Student: The target is a lipocalin-like protein from Arcicella: MLSLLVVANLQTLHLPSIVGKWKASTVKGSATVLGQTQSISEAIDATFEFKADNTFTTTGTINALDTDVVNNTSVSGKYTFTGSEVTMTYTDPSTKKETVETYKITISGSTMTWNLNLDAYKKLAANDPNSALILAFISALDLNITLQKQ

The starting minibinder is: MIEELINLSPPLRTIIVILFKLIDKLGKKPIPKKPLKKLVKKLKKSNLLSEFGQKLLAKLFSDYIDKEEFEKADKETKNKIIIEGIEKYIEEN

A model of the two together, with the target as the first chain:
Amino acid sequence: MLSLLVVANLQTLHLPSIVGKWKASTVKGSATVLGQTQSISEAIDATFEFKADNTFTTTGTINALDTDVVNNTSVSGKYTFTGSEVTMTYTDPSTKKETVETYKITISGSTMTWNLNLDAYKKLAANDPNSALILAFISALDLNITLQKQ
Amino acid sequence: MIEELINLSPPLRTIIVILFKLIDKLGKKPIPKKPLKKLVKKLKKSNLLSEFGQKLLAKLFSDYIDKEEFEKADKETKNKIIIEGIEKYIEEN
């Protein structure tokens, strides 16, 4: 009985809070694209704020294919957090289309890692044409985004 | 193309851009036939190909499609032209 209470308390104490501001720095991992496995190690410019009221905002820049378009854009919505998964829901203001993103996450101190595998990517592809197109080209995916608490 | 991505979260659109860059890079090298045959099957079964996706595939297989015919075509015909271009690539390589 006491050891069960200790285990439950340890699990509660080790459920870190996602609340706060986080800066993403890298995307690392691999993808199999058109039958060829490729290593990925890229910089990312994204900042997240997760609020205690279950809302989030994210900002960042993007460089498009073969063009140097650098725009600081912002997306806001709602999130849920299970201790091991974050799910973000937001709406495109122009098309009114809803997007749902789910990542498996690990928080260790001031470092958070988001994992996106092929199965999780397939769920994104169900509701987004660009994600669905990429899914037609890939047969394996395992990406990790590293974030630091600000 | 960029306008379709601006309203996605920065991590998702960064991942999409990374994966499209890989697709574009690999398209400059010989592509194995088996993955291309799988792609053709998926494209024949699916109406999920966006205008952005059509432009990407037309760029990737530009040596195997008539660019003028593609640009004039309606959306459904563009899909057929792309599929035929990929099939021509498979036959010739």

Tutor: Every structure and outcome here comes from a prediction model, with no binding measured.

Student: Is this binder improved by Leu26Gln?

Tutor: It appears so in the prediction, and it becomes the running best. In the loop after binder helix 1, leucine touches the target's Val33, Gln36 and Gln38, while glutamine touches Val33 and Leu34. A polar side chain may suit this partly polar edge, though no new hydrogen bond appears.

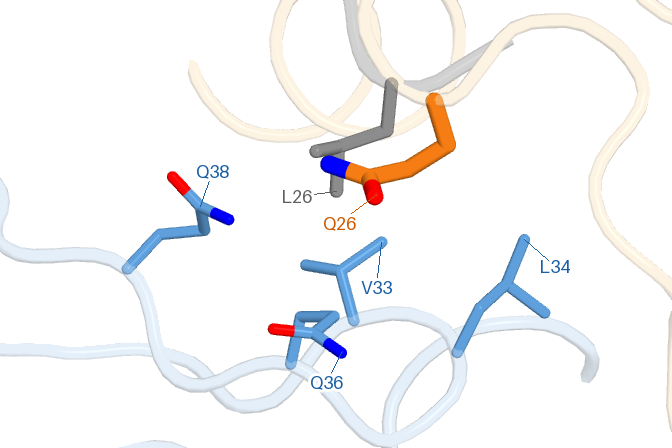
Leu26Gln beside target Val33, Leu34, Gln36 and Gln38, with the old side chain gray, the new one orange and target residues blue. Throughout, dashed lines are the polar contacts of just the one model drawn; the discussion ignores those that don't recur across predictions.

Student: Verdict on Leu19Ile + Phe20Leu + Ile23Val + Leu60Pro?

Tutor: Highly detrimental, as modelled. The helix 1 mutations reshape a hydrophobic face: position 19 trades target Leu141 for Ile138, and position 23 loses Ile134. Pro60 still meets target Phe137 but may distort helix 3. No single mutation can be blamed.

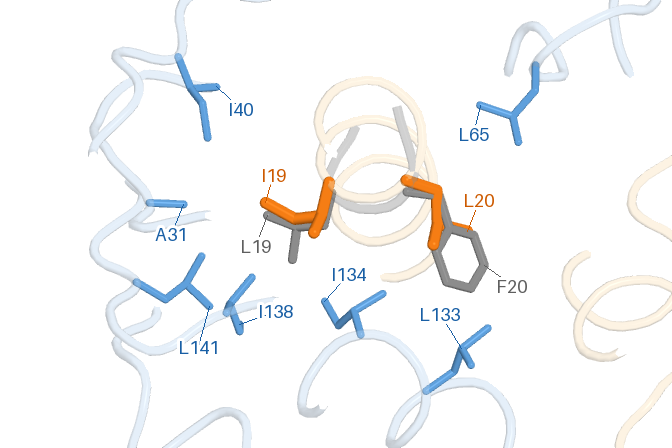
Leu19Ile and Phe20Leu with target Leu133, Ile134, Ile138 and Leu141.

Student: Does Leu12Lys improve binding, or is it a liability?

Tutor: Neither; it's predicted to be neutral and is not kept. This helix 1 lysine retains leucine's contacts with target Glu101 and Leu124, reaches Asp128 and hydrogen-bonds to the Leu124 backbone. The cost of partly burying a charge may offset those gains.

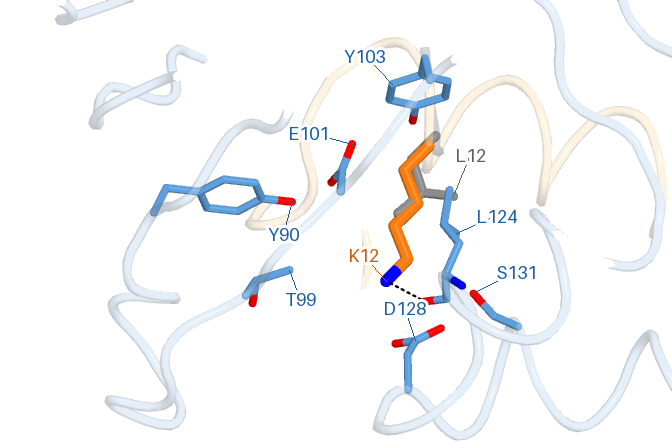
Leu12Lys among target Glu101, Leu124 and Asp128.

Student: Is the binder improved by Ile23Ser?

Tutor: It appears not; predicted binding worsens sharply. Ile23, on helix 1, rests against the target's Ile134 and Phe137. With serine, the model cannot place the binder reliably, suggesting that this patch needs hydrophobic bulk.

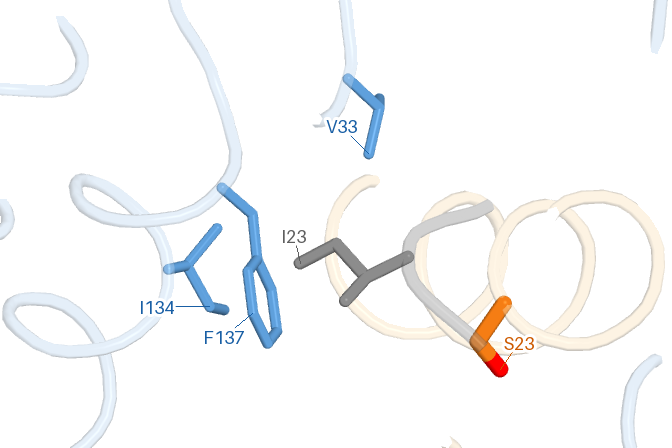
Ile23Ser near target Val33, Ile134 and Phe137.

Student: Verdict on Lys29Phe?

Tutor: Detrimental, by prediction. The binder's loop lysine only grazes target Leu34 and Gln36, whereas phenylalanine settles against Leu34. That looks favorable, so the contacts don't explain the loss.

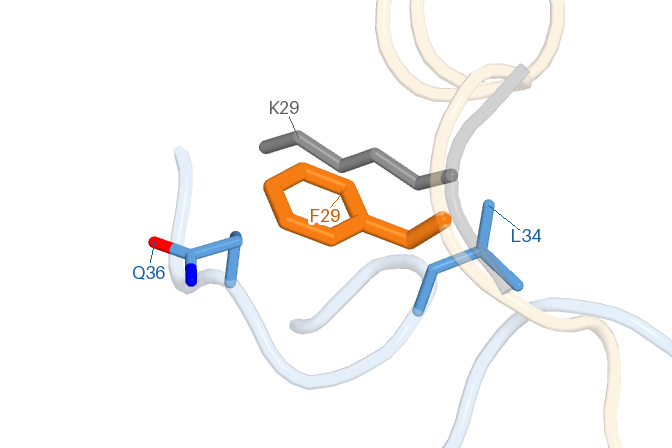
Lys29Phe beside target Leu34 and Gln36.

Student: Does Leu8Glu + Ile31Met help binding, or is it a liability?

Tutor: It's a large predicted liability. In the loop before helix 1, a leucine with little target contact becomes a negative charge near target Asp92 and Asp128, and binder Asn7 loses its hydrogen bond to Asp92. Loop residue 31 keeps target Leu34 but loses Phe137. Repulsion, lost packing or both could be responsible.

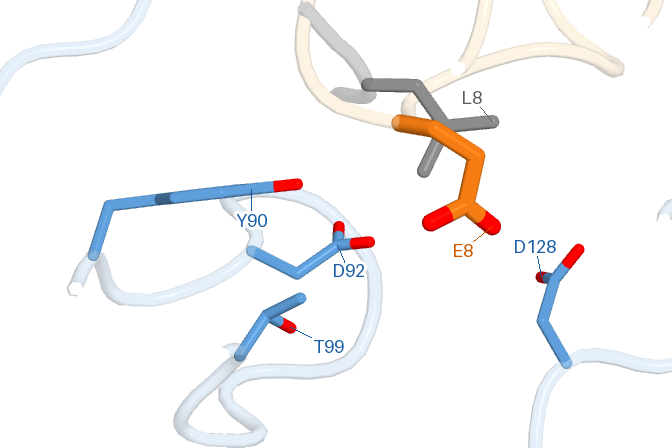
Leu8Glu near target Tyr90, Asp92 and Asp128.

Student: Is the binder improved by Ser9Ile?

Tutor: It appears not; predicted binding hardly changes. Just before helix 1, Ser9 hydrogen-bonds to target Glu101 and, through the backbone, to Tyr90. Isoleucine gives up those bonds and nestles among Phe48, Thr58, Tyr90, Tyr103 and Trp114, apparently an even trade. Serine stays.

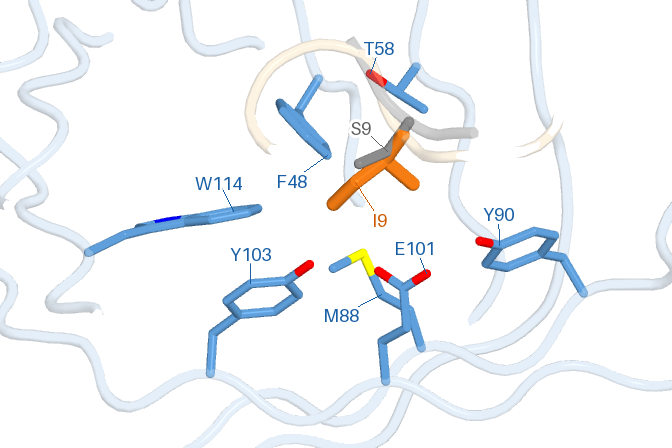
Ser9Ile with target Phe48, Tyr90, Glu101, Tyr103 and Trp114.

Student: Verdict on Leu8Glu + Leu12Lys + Pro35Asn + Leu60Phe?

Tutor: Beneficial in the model, making this the running best. Lys12 forms a salt bridge with target Asp128. On helix 2, Asn35 adds a hydrogen bond to the backbone of target Ala136, which proline cannot donate. On helix 3, Phe60 keeps target Phe137 and also reaches Leu34. Glu8 still faces Asp92 and Asp128, so that like charge is tolerable in this combination. The credit can't be divided, and Lys12 alone was neutral.

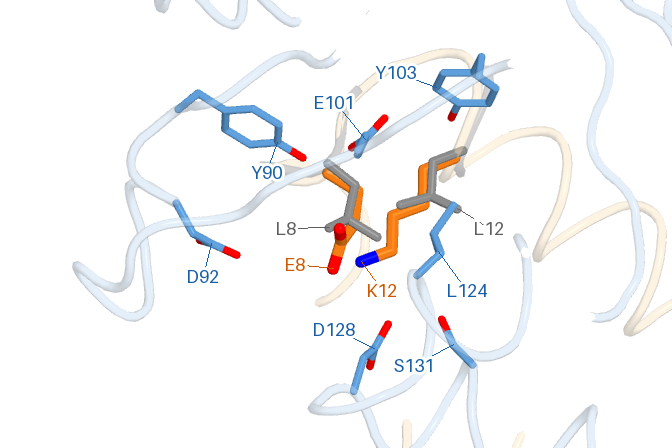
Leu12Lys and Leu8Glu near target Asp92, Glu101, Leu124 and Asp128.

Student: Does Lys12Val + Phe20Leu improve binding, or is it a liability?

Tutor: Neither; the computed result is about level, so the running best stands. Val12 keeps target Leu124 but loses Glu101 and the Asp128 salt bridge. Leu20 keeps target Ile134 but loses Asn130 and Leu133. Neither the salt bridge nor the aromatic ring seems essential.

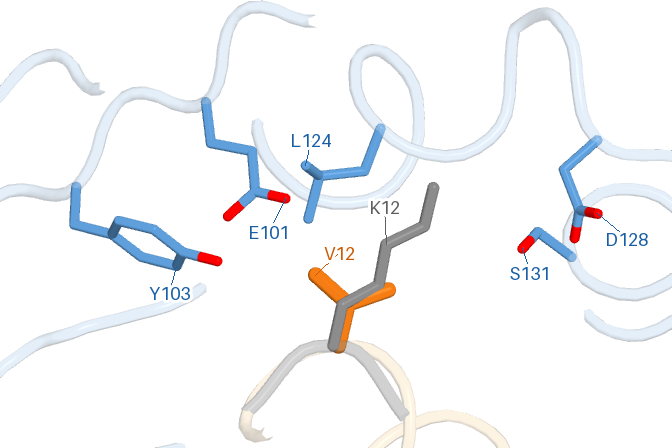
Lys12Val with target Glu101, Leu124 and Asp128.

Student: Is the binder improved by Lys29Asp?

Tutor: It appears not; modelled binding worsens. In the current running best, Lys29 touches target Leu34 and hydrogen-bonds to Gln36, while aspartate keeps only Leu34. Since phenylalanine also fared worse, lysine's flexible reach or positive charge may matter.

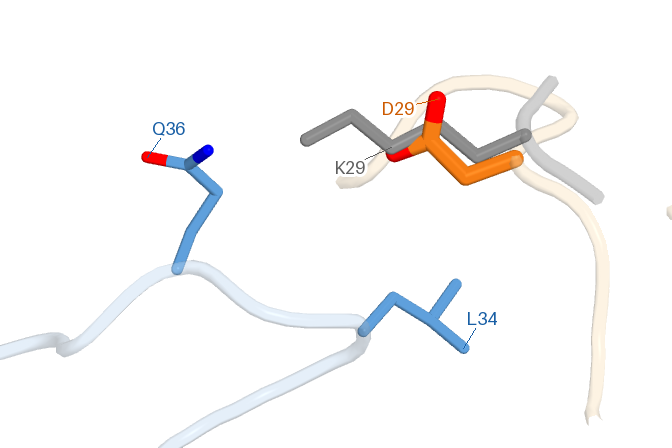
Lys29Asp beside target Leu34 and Gln36.

Student: Verdict on Gln26Leu?

Tutor: Detrimental, the model predicts. The restored leucine touches target Leu34 as well as glutamine's partner, Val33, so contacts alone don't account for it. Glutamine is nevertheless favored over leucine in both backgrounds, and it stays.

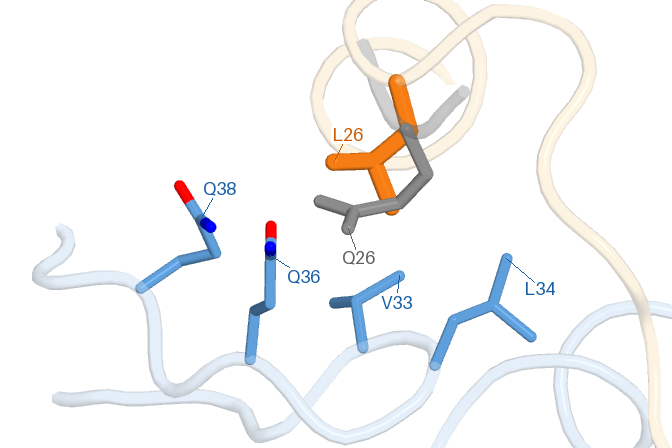
Gln26Leu with target Val33, Leu34, Gln36 and Gln38.

Student: Does Ile6Gln + Lys42Val improve binding, or is it a liability?

Tutor: It improves predicted binding and becomes the running best. Binder loop position 6 only brushes target Thr73 either way. On helix 2, Val42 gives up lysine's hydrogen bond to the target's Ala126 backbone, keeps Ala132 and adds Asn127 and Pro129. A compact hydrophobic group may fit there more snugly, but its effect isn't isolated.

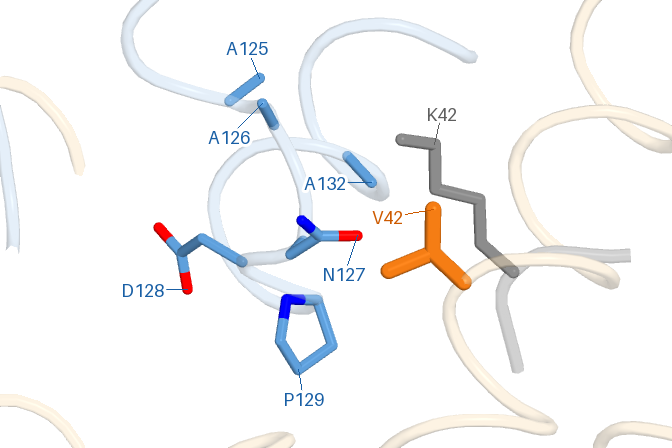
Lys42Val near target Ala126, Asn127, Pro129 and Ala132.

Student: Is the binder improved by Met1Leu + Pro10Lys + Lys12Asp + Ile23Gly?

Tutor: It appears not; predicted binding falls steeply, and no reliable placement emerges. Met1 had no lasting target contact, but Pro10, at the start of helix 1, lay against target Ala46 and Thr58 to Gly60. Asp12 would put a negative charge near target Glu101 and Asp128, and Gly23 removes the side chain covering Ile134 and Phe137. That echoes Ile23Ser, although any of these mutations could contribute.

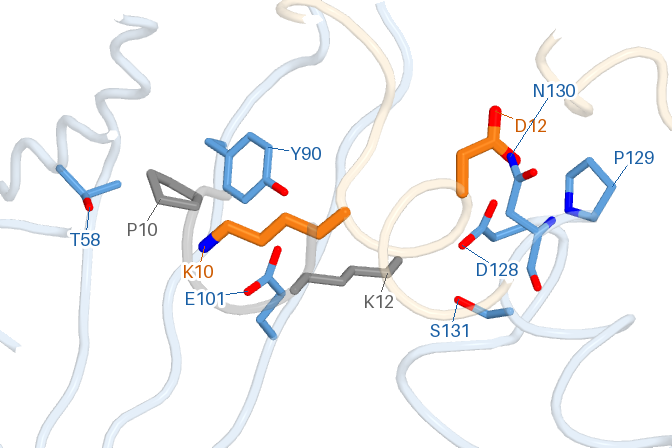
Pro10Lys and Lys12Asp, laid onto the earlier design's pose, near target Thr58, Glu101 and Asp128.

Student: Verdict on Ile2Val?

Tutor: Neutral in the prediction, and not carried forward. Near the binder's N-terminus, isoleucine lies against target Ile62 and Leu65, which the shorter valine scarcely reaches. Those contacts probably contribute little.

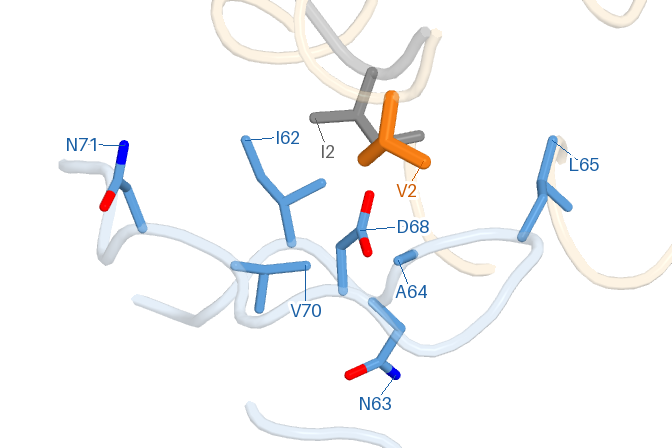
Ile2Val beside target Ile62 and Leu65.

Student: Does Ser9Asn improve binding, or is it a liability?

Tutor: Neither; it's neutral as modelled, so serine stays. Asparagine preserves the hydrogen bonds to target Tyr90 and Glu101 and adds another to Thr58. Meanwhile, binder Pro10 loses target Ala46 and Gly60, which may cancel the gain.

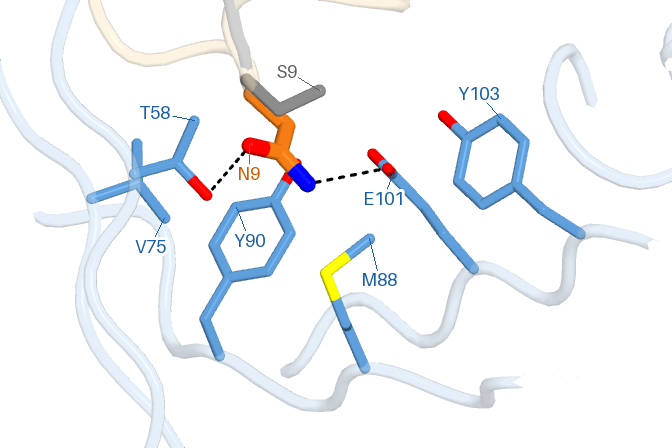
Ser9Asn with target Thr58, Tyr90 and Glu101.

Student: Which design is best overall?

Tutor: The one carrying Ile6Gln + Leu8Glu + Leu12Lys + Leu26Gln + Pro35Asn + Lys42Val + Leu60Phe. It is predicted to bind far better than the start, with a confidently modelled interface: MIEELQNESPPKRTIIVILFKLIDKQGKKPIPKKNLKKLVKVLKKSNLLSEFGQKLLAKFFSDYIDKEEFEKADKETKNKIIIEGIEKYIEEN

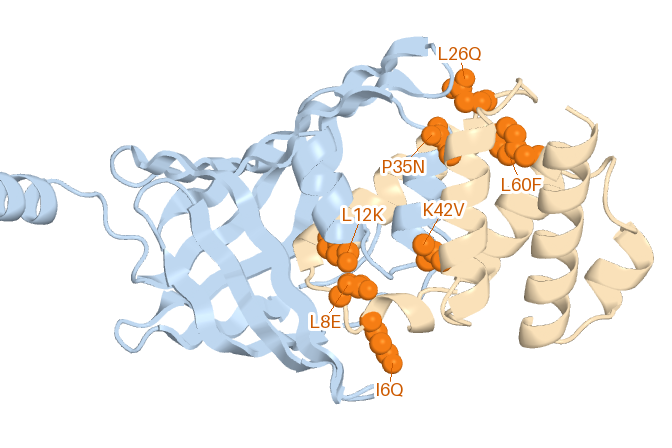
The final complex, with the target pale blue, the binder pale orange and side chains that differ from the start as orange spheres.

Student: What does this target want from a binder?

Tutor: The predictions favor a hydrophobic face on helix 1. Binder Ile15, Ile18 and Leu22 meet target residues including Leu116, Val27 and Ile40, while Ile16, Leu19, Phe20 and Ile23 gather around target Ile134. Bulk at position 23, which also covers target Phe137, has the clearest support. Near the start of the helix, Pro10 fits against target Thr58 to Gly60, and Arg13 hydrogen-bonds to Gly60 and Thr73, though neither was varied alone.

At the edges, the model prefers glutamine to leucine at binder position 26, and lysine to phenylalanine or aspartate at 29. Asn35, Val42 and Phe60 belong to favorable combinations. Position 9 accepts serine, asparagine or isoleucine, and positions 2 and 12 also allow some latitude.

The predictions argue against a small polar residue at 23, and for caution with acidic residues facing the target's Asp92, Glu101 and Asp128, although Glu8 is tolerated. Extra contacts alone are no guarantee of better predicted binding.